# Antibody substitutions at a helical face of a DUF3562 protein

The binder covered a mostly helical surface of the DUF3562 domain-containing protein from Georgenia yuyongxinii, where small hydrophobic and aromatic side chains lay between charged ones.

Target sequence: MASRADELHQLDMIIERLAGAHAGTPREHIVATVHAAYARFDASPVRDFVPMLVERAVRRQLGSPVAQAS

The starting binder was an antibody Fv: VH: EVQLLESGGGLVQPGGSLRLSCAASGFTLSDHRMSWVRQAPGKGLELVSDIGEKSLDSATYYSDSVKDRFTISRDDSKNTLYLQMNSLRAEDTAVYYCTVSVDDPLDYWGQGTLVTVSS VL: DIQLTQSPSSLSASVGDRVTITCRASQSVKFVSYDMLHWYQQKPGKAPKLLIYRASNLQSGVPSRFSGSGSGTDFTLTISSLQPEDFATYYCQHTKLPLGTFGGGTKVEIK

Computed backbone of the complex, before any changes:
Amino acid sequence: MASRADELHQLDMIIERLAGAHAGTPREHIVATVHAAYARFDASPVRDFVPMLVERAVRRQLGSPVAQAS
Amino acid sequence: EVQLLESGGGLVQPGGSLRLSCAASGFTLSDHRMSWVRQAPGKGLELVSDIGEKSLDSATYYSDSVKDRFTISRDDSKNTLYLQMNSLRAEDTAVYYCTVSVDDPLDYWGQGTLVTVSS
Amino acid sequence: DIQLTQSPSSLSASVGDRVTITCRASQSVKFVSYDMLHWYQQKPGKAPKLLIYRASNLQSGVPSRFSGSGSGTDFTLTISSLQPEDFATYYCQHTKLPLGTFGGGTKVEIK
Repeated sequence: MASRADELHQLDMIIERLAGAHAGTPREHIVATVHAAYARFDASPVRDFVPMLVERAVRRQLGSPVAQAS
Repeated sequence: EVQLLESGGGLVQPGGSLRLSCAASGFTLSDHRMSWVRQAPGKGLELVSDIGEKSLDSATYYSDSVKDRFTISRDDSKNTLYLQMNSLRAEDTAVYYCTVSVDDPLDYWGQGTLVTVSS
Repeated sequence: DIQLTQSPSSLSASVGDRVTITCRASQSVKFVSYDMLHWYQQKPGKAPKLLIYRASNLQSGVPSRFSGSGSGTDFTLTISSLQPEDFATYYCQHTKLPLGTFGGGTKVEIK
């Protein structure tokens, strides 16, 4: 319970970082992608690195921010 | 234009098997979460199974009512989604809809295909 | 599992009436700052059609008389001036957790 709330707070921060790095990508798409990546861990008993693993998967899906640097 | 065309429905005896197909056009199926939603006659909607986009490892999910009997899959070369249904029961009788999500909700739906499981 | 309870299960209203349908979740459907709650319309013999996504966003091509509101566990779909073509069953759905579930539906009949 508390660890899930902590995960969600970290995901909010991750969304803000991704939105800043991917200015050409709609925020709604970033949120949906983070949500989809997070869902893969719903049944996982080991959650220590879930936010980090989510961010890594989403960055891989969204691609390099260098092409979108503004 | 996004189009989803289901096929493969029909009459089958209890314990039988059936494979539903959903041919997609207007988008690359593997870029999106795809779902099967069913509706028993006169009843509400039930999400049966999901398959996630390929870039997020195509994660699959099943409702408890179909787990271990149904298998969702796709063939990227044919841009087609499948639902393999085994050990069919009377309660599986429904219209089955193929759906695609752009960014989470079920944005587009096919016309549905009827599956009737009757002895 | 998150259960969705729609109210009422059916209603009858006149053309031009304001219609309100509620959807209550057994636990919050919020993902970070977004409500993962969607509304669909289904006419007899047809596939469902997305109306409102993430609580309050109107899908392209949907008439502006439809609107959604609410947050967390309590959500409302409103039709500001009911039209004859709005005769249908309306479903809410959450996608907070894998295999989102639907509410039981609200059948709207025109007097």

Residues were numbered sequentially along each chain, not by an antibody scheme, and binder residues are marked heavy or light. All structures and changes in binding were computed, and none was measured in the lab. Each trial applied one or two substitutions to the best design so far, the incumbent, and was compared with it.

## Heavy CDR3 and the light-chain contacts

In trial 1, heavy Asp103 to Tyr was predicted to bind worse. The aspartate, in CDR3, had hydrogen-bonded to target His29 and rested against both it and target Ala32. Tyrosine lay against target Glu28 and His29 without that bond, and light Phe31 lost contact with target Val31. In this pose, the added bulk apparently did not repay the lost polar interaction.

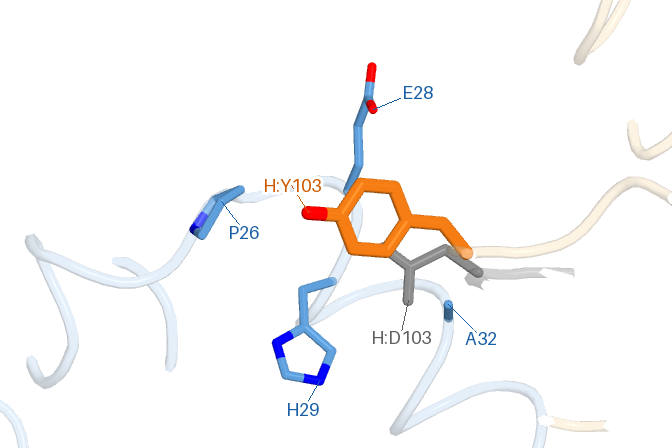
Heavy Asp103 to Tyr is shown near target Glu28, His29 and Ala32, with the old side chain gray, the new one orange and target residues blue. Here and below, any dashes link polar atoms that lie close in one sampled model; only those that persist from model to model count as bonds in the text.

Trial 2 combined light Asn57 to Lys with light Pro98 to Trp and ranked worse. The CDR2 asparagine had no stable partner, whereas lysine formed a salt bridge with target Glu28. In CDR3, tryptophan touched target Ala39 just as proline had, while light Val32 lost target Ile15. A new salt bridge thus did not ensure an improvement.

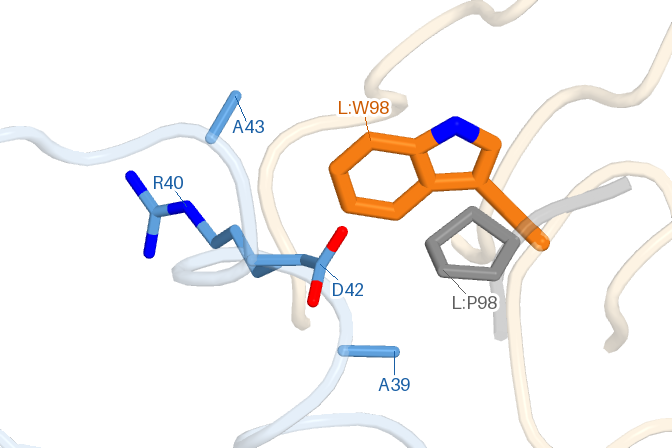
Light Pro98 to Trp is shown beside target Ala39, Arg40, Asp42 and Ala43.

Light Tyr34 to His, in trial 3, made the design much less likely to bind, by the model. The CDR1 tyrosine had leaned on target Val31, and the variant could not be placed reliably on the target. The smaller, more polar histidine may have been a poor partner for that hydrophobic side chain.

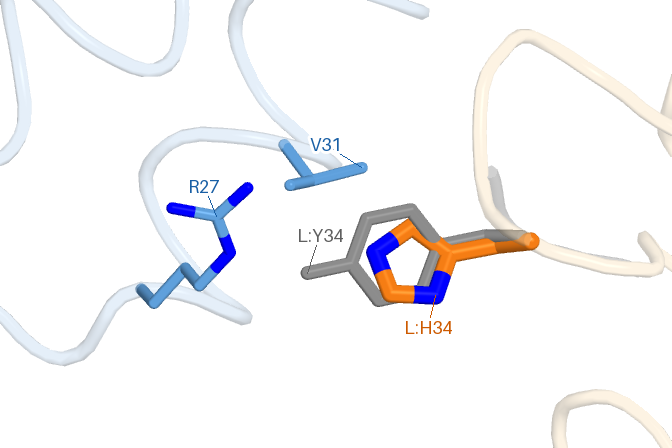
Light Tyr34 to His is overlaid on the earlier pose, near target Arg27 and Val31.

## Light CDR1, heavy CDR2 and the CDR3 loops

Trial 4 paired heavy Asp57 to Thr with light Phe31 to Trp and ranked far worse. The aspartate had formed a salt bridge with target Arg40, and the phenylalanine had nestled among target Leu8, Leu11, Val31, Val34, His35 and Tyr38. No dependable complex emerged. Removing the charge or crowding the hydrophobic patch could each have been responsible.

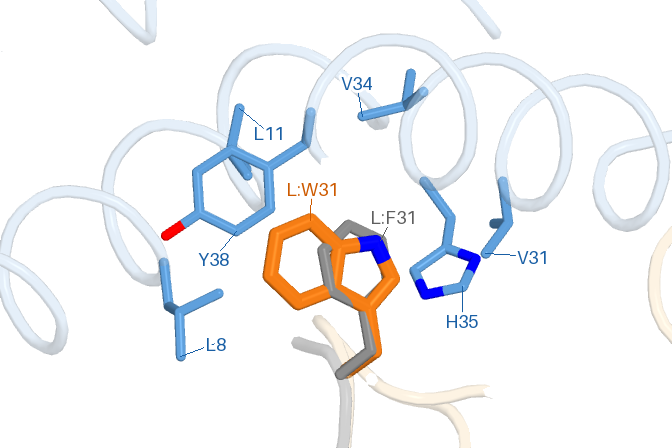
Light Phe31 to Trp is overlaid on the earlier pose among target Leu8, Leu11, Val31, Val34, His35 and Tyr38.

In trial 5, light Val32 to Ala with light Ser33 to Arg was expected to hurt. Valine had reached target Asp12 and Ile15, but the shorter alanine kept only the aspartate. Arginine replaced a serine with no lasting contact and brought positive charge close to target Arg27. Light Phe31 also lost target Val31. Thinner packing and charge repulsion were both plausible costs.

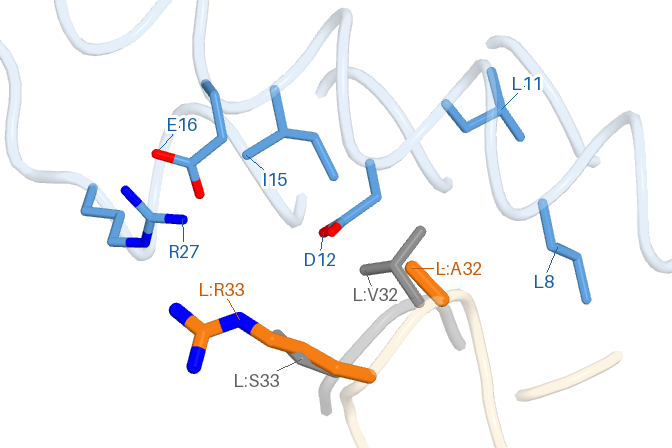
Light Val32 to Ala and Ser33 to Arg are shown with target Asp12, Ile15 and Arg27.

Heavy Leu56 to Thr and light Lys96 to Arg, in trial 6, were predicted to make binding much worse. The CDR2 leucine had covered target Ala36 and Ala37, and the lysine had hydrogen-bonded through its backbone to target His35. The variant's placement was uncertain. Arginine could in principle keep a backbone bond, which cast suspicion on the loss of leucine without isolating it.

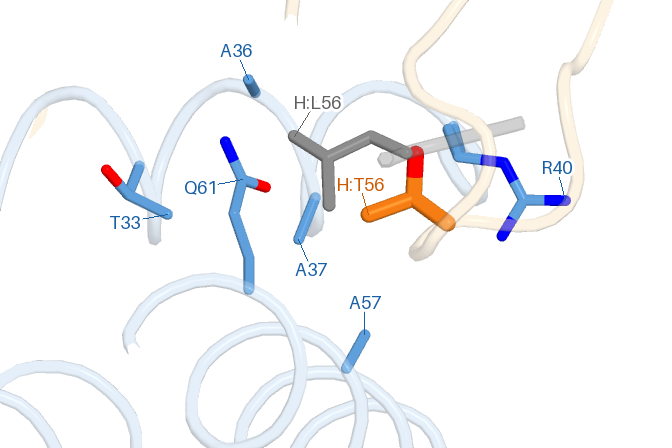
Heavy Leu56 to Thr is shown near target Ala36, Ala37 and Arg40.

Trial 7, heavy Leu56 to Gln with light Tyr34 to Ile, ranked far worse. Glutamine exchanged the packing on target Ala36 and Ala37 for a hydrogen bond to target Gln61, while isoleucine preserved the contact with target Val31. Losing nonpolar cover over the alanines seemed the likelier cause.

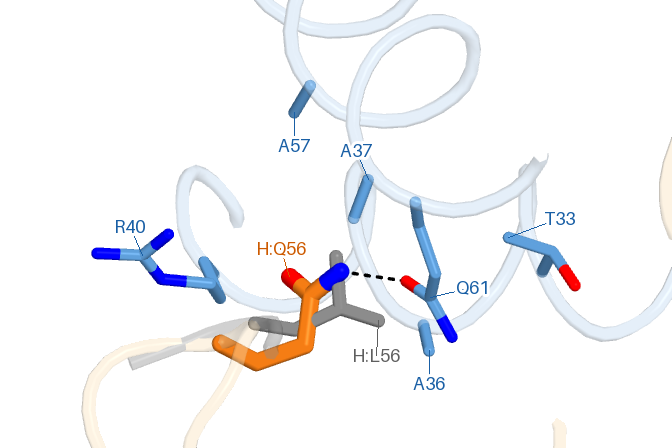
Heavy Leu56 to Gln is shown with target Ala36, Ala37 and Gln61.

With heavy Asp103 to Leu and light Thr95 to Lys, trial 8 was less likely to bind, by the model. Leucine touched target Glu28, His29 and Ala32 but could not keep the aspartate's hydrogen bond. The backbone bond from light position 95 to target His35 survived, and heavy Ser55 gained a hydrogen bond to target Gln61. Either the lost bond or the added lysine may have outweighed the gains.

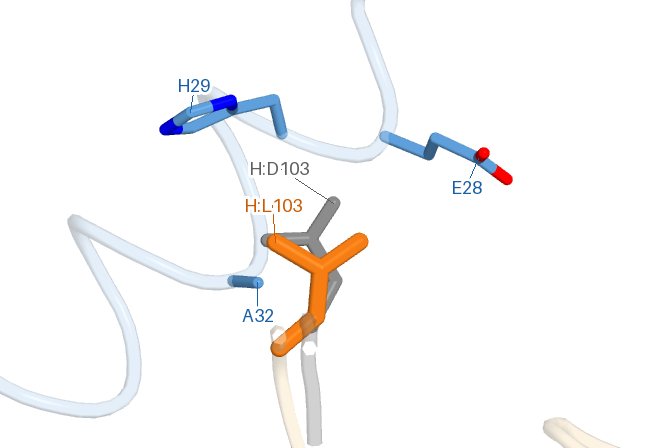
Heavy Asp103 to Leu is shown against target Glu28, His29 and Ala32.

In trial 9, light Phe31 to Leu with light Ser33 to Thr was expected to hurt greatly. No reliable arrangement was found for the complex. The serine had made no persistent contact, so removal of the aromatic ring from the patch around target Val34 and Tyr38 was the more probable explanation.

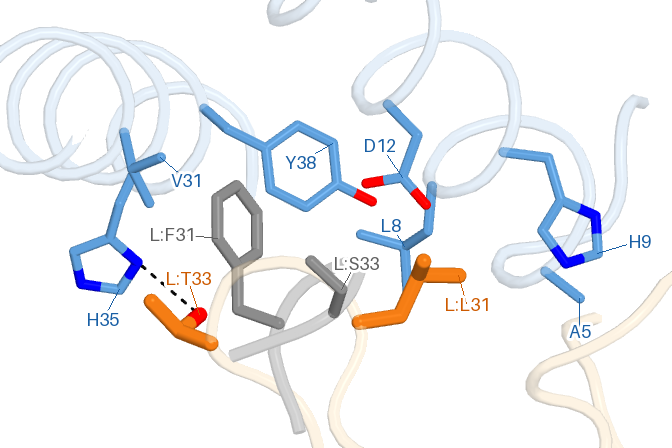
Light Phe31 to Leu and Ser33 to Thr are shown near target Leu8, Asp12, Val31, His35 and Tyr38.

Heavy Ser55 to Asn ranked worse in trial 10. Serine had only grazed target Gln61. Asparagine hydrogen-bonded to it, but heavy Glu53 lost its own bond to the same residue, suggesting that the new partner displaced a more useful one.

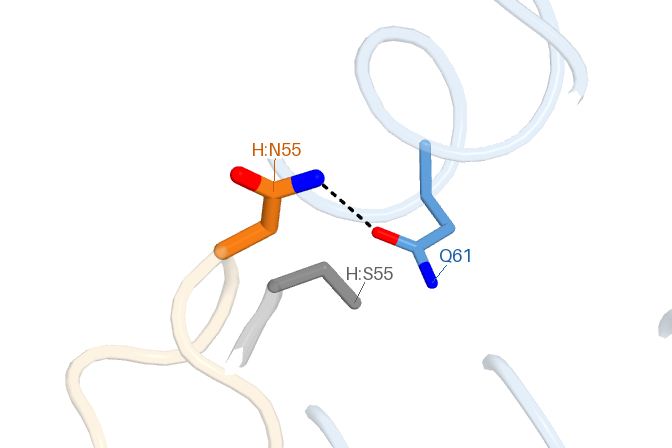
Heavy Ser55 to Asn is shown beside target Gln61.

## The surface from target Glu28 to Ala43

Trial 11 introduced heavy Leu56 to Tyr and light Pro98 to Tyr, and predicted binding was far worse. The heavy-chain tyrosine met target Ala57 in place of target Ala36 and Ala37. The light-chain tyrosine kept target Ala39 and added target Arg40, and light Leu97 gained target Asp42. The extra contacts did not explain the decline, although leaving the alanine pair may have contributed.

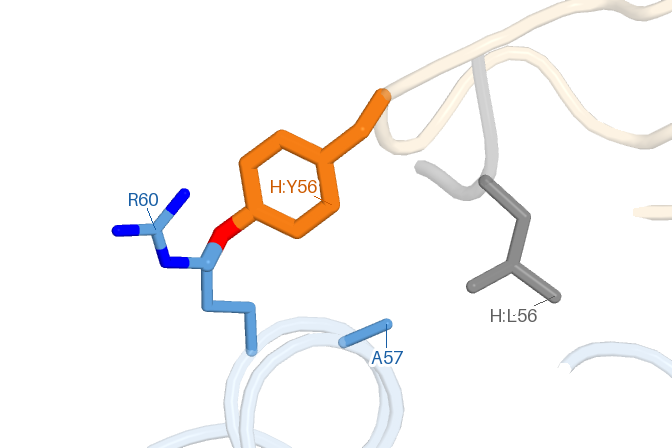
Heavy Leu56 to Tyr is shown near target Ala57 and Arg60, with the old binder overlaid on the new pose.

Trial 12 introduced heavy Arg33 to Asn and light Tyr34 to Ile, ranked better and became the incumbent. The pose shifted. The heavy CDR1 arginine had lacked a stable contact, whereas asparagine lay against target Arg40. Isoleucine kept the tyrosine's contact with target Val31 and added target Glu28 and Ala32.

Target Arg40 switched its salt bridge from heavy Asp57 to heavy Asp50 and gained a hydrogen bond with the backbone of heavy Ala59. Heavy Leu56 exchanged target Ala36 for target Phe41, and heavy Asp103 lost its bond to target His29. Removing a positive charge may have let target Arg40 settle among the heavy-chain loops. Neither substitution was tested alone, but isoleucine's presence here pointed further toward glutamine as the liability in trial 7.

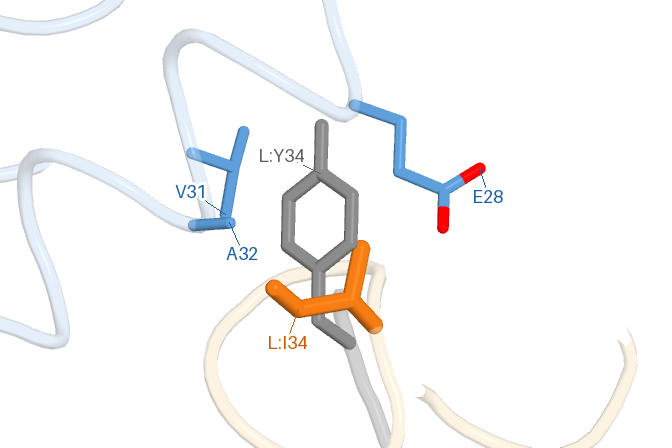
Light Tyr34 to Ile is shown with target Glu28, Val31 and Ala32, with the old binder overlaid on the new pose.

## The hydrophobic patch and the region around target His29

Light Phe31 to Val, in trial 13, was predicted to bind far worse than the new incumbent. In the shifted pose, the ring had still contacted target Leu11, Val31, Val34, His35 and Tyr38. The variant gave no trustworthy complex, probably because valine was too small to span that patch.

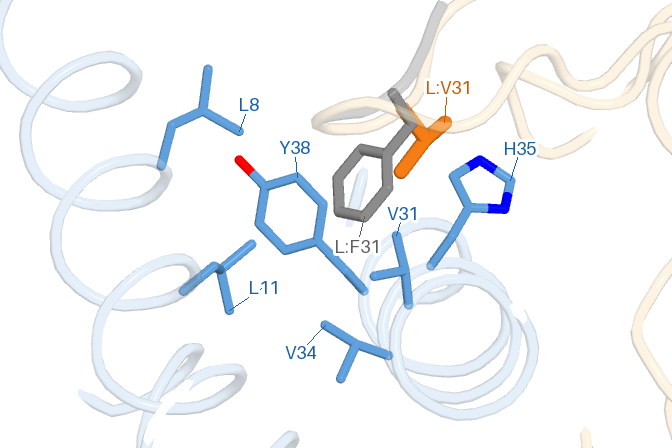
Light Phe31 to Val is overlaid on the earlier pose among target Leu11, Val31, Val34, His35 and Tyr38.

Heavy Asp103 to Ile, in trial 14, was expected to help and was carried forward. Since the shift, the aspartate had lacked a consistent partner, and isoleucine now settled against target His29 and Ala32. Tyrosine and leucine had earlier replaced an aspartate that still made a hydrogen bond, whereas isoleucine had none to sacrifice. That context may explain the different outcomes, though side-chain shape could also have mattered.

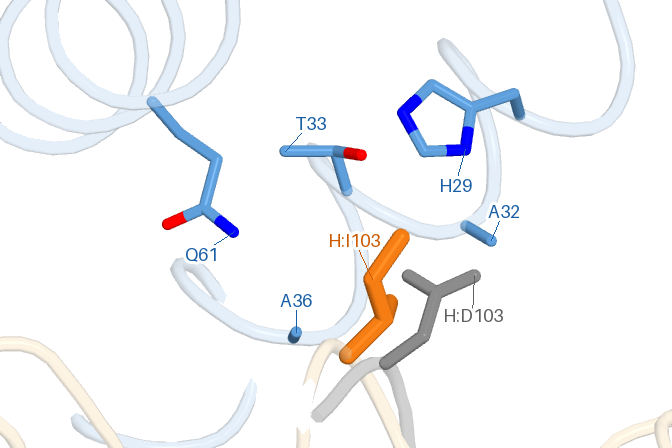
Heavy Asp103 to Ile is shown near target His29, Ala32, Thr33 and Ala36.

In trial 15, light Phe31 to Leu ranked far worse. Phenylalanine had retained its contacts with target Leu11, Val31, Val34, His35 and Tyr38, and without it the binder could not be positioned with confidence. Unlike trial 9, this isolated the substitution, suggesting that the patch needed a broad, flat ring as well as hydrophobicity.

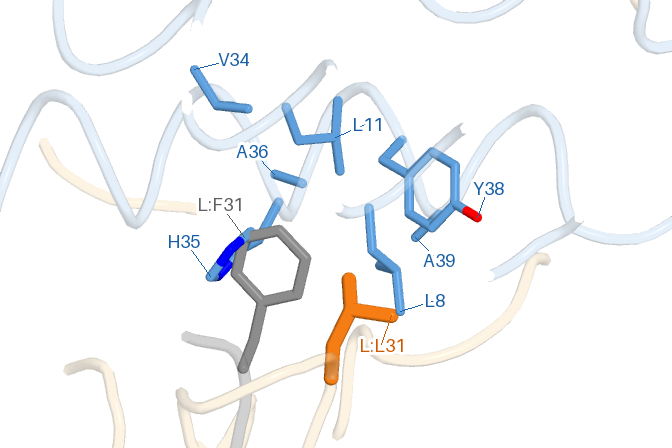
Light Phe31 to Leu is shown with target Leu11, Val34, His35 and Tyr38.

## The resulting interface

The best design came from trial 14 and carried heavy Arg33 to Asn, heavy Asp103 to Ile and light Tyr34 to Ile. It ranked far better than the start, and its interface was predicted with confidence.

Final sequence: VH: EVQLLESGGGLVQPGGSLRLSCAASGFTLSDHNMSWVRQAPGKGLELVSDIGEKSLDSATYYSDSVKDRFTISRDDSKNTLYLQMNSLRAEDTAVYYCTVSVIDPLDYWGQGTLVTVSS VL: DIQLTQSPSSLSASVGDRVTITCRASQSVKFVSIDMLHWYQQKPGKAPKLLIYRASNLQSGVPSRFSGSGSGTDFTLTISSLQPEDFATYYCQHTKLPLGTFGGGTKVEIK

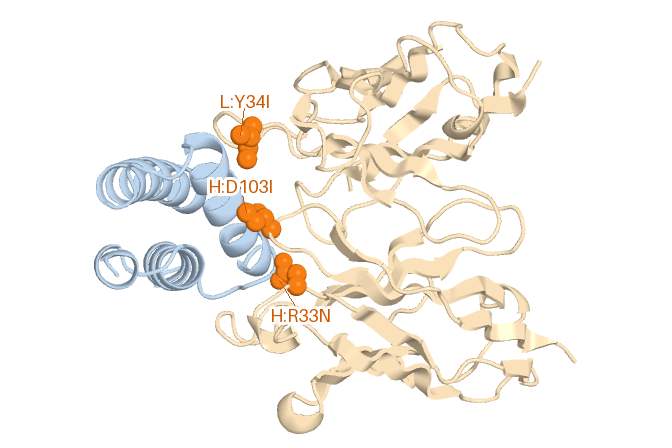
The whole final complex is shown with the target pale blue, the binder pale orange and the side chains that differ from the start as orange spheres.

The predictions favored phenylalanine at light 31, set in the patch around target Val34, His35 and Tyr38, with aliphatic side chains elsewhere along the helices. These were light Val32 on target Ile15, light Ile34 on target Val31 and Ala32, heavy Leu56 on target Ala37 and Phe41 and, in the shifted pose, heavy Ile103 on target His29 and Ala32. In the favored design, heavy Asp50 paired with target Arg40 beside a neutral heavy Asn33, and light Arg54 paired with target Glu28. Heavy Ala59, heavy Tyr61 and light Lys96 added hydrogen bonds involving backbone atoms.

The predictions disfavored every design that replaced light Phe31 or heavy Leu56, although the latter was changed only in pairs. They also argued against histidine at light 34, against a hydrogen bond that merely displaced another at target Gln61 and, less certainly, against positive charge near target Arg27 or Arg40.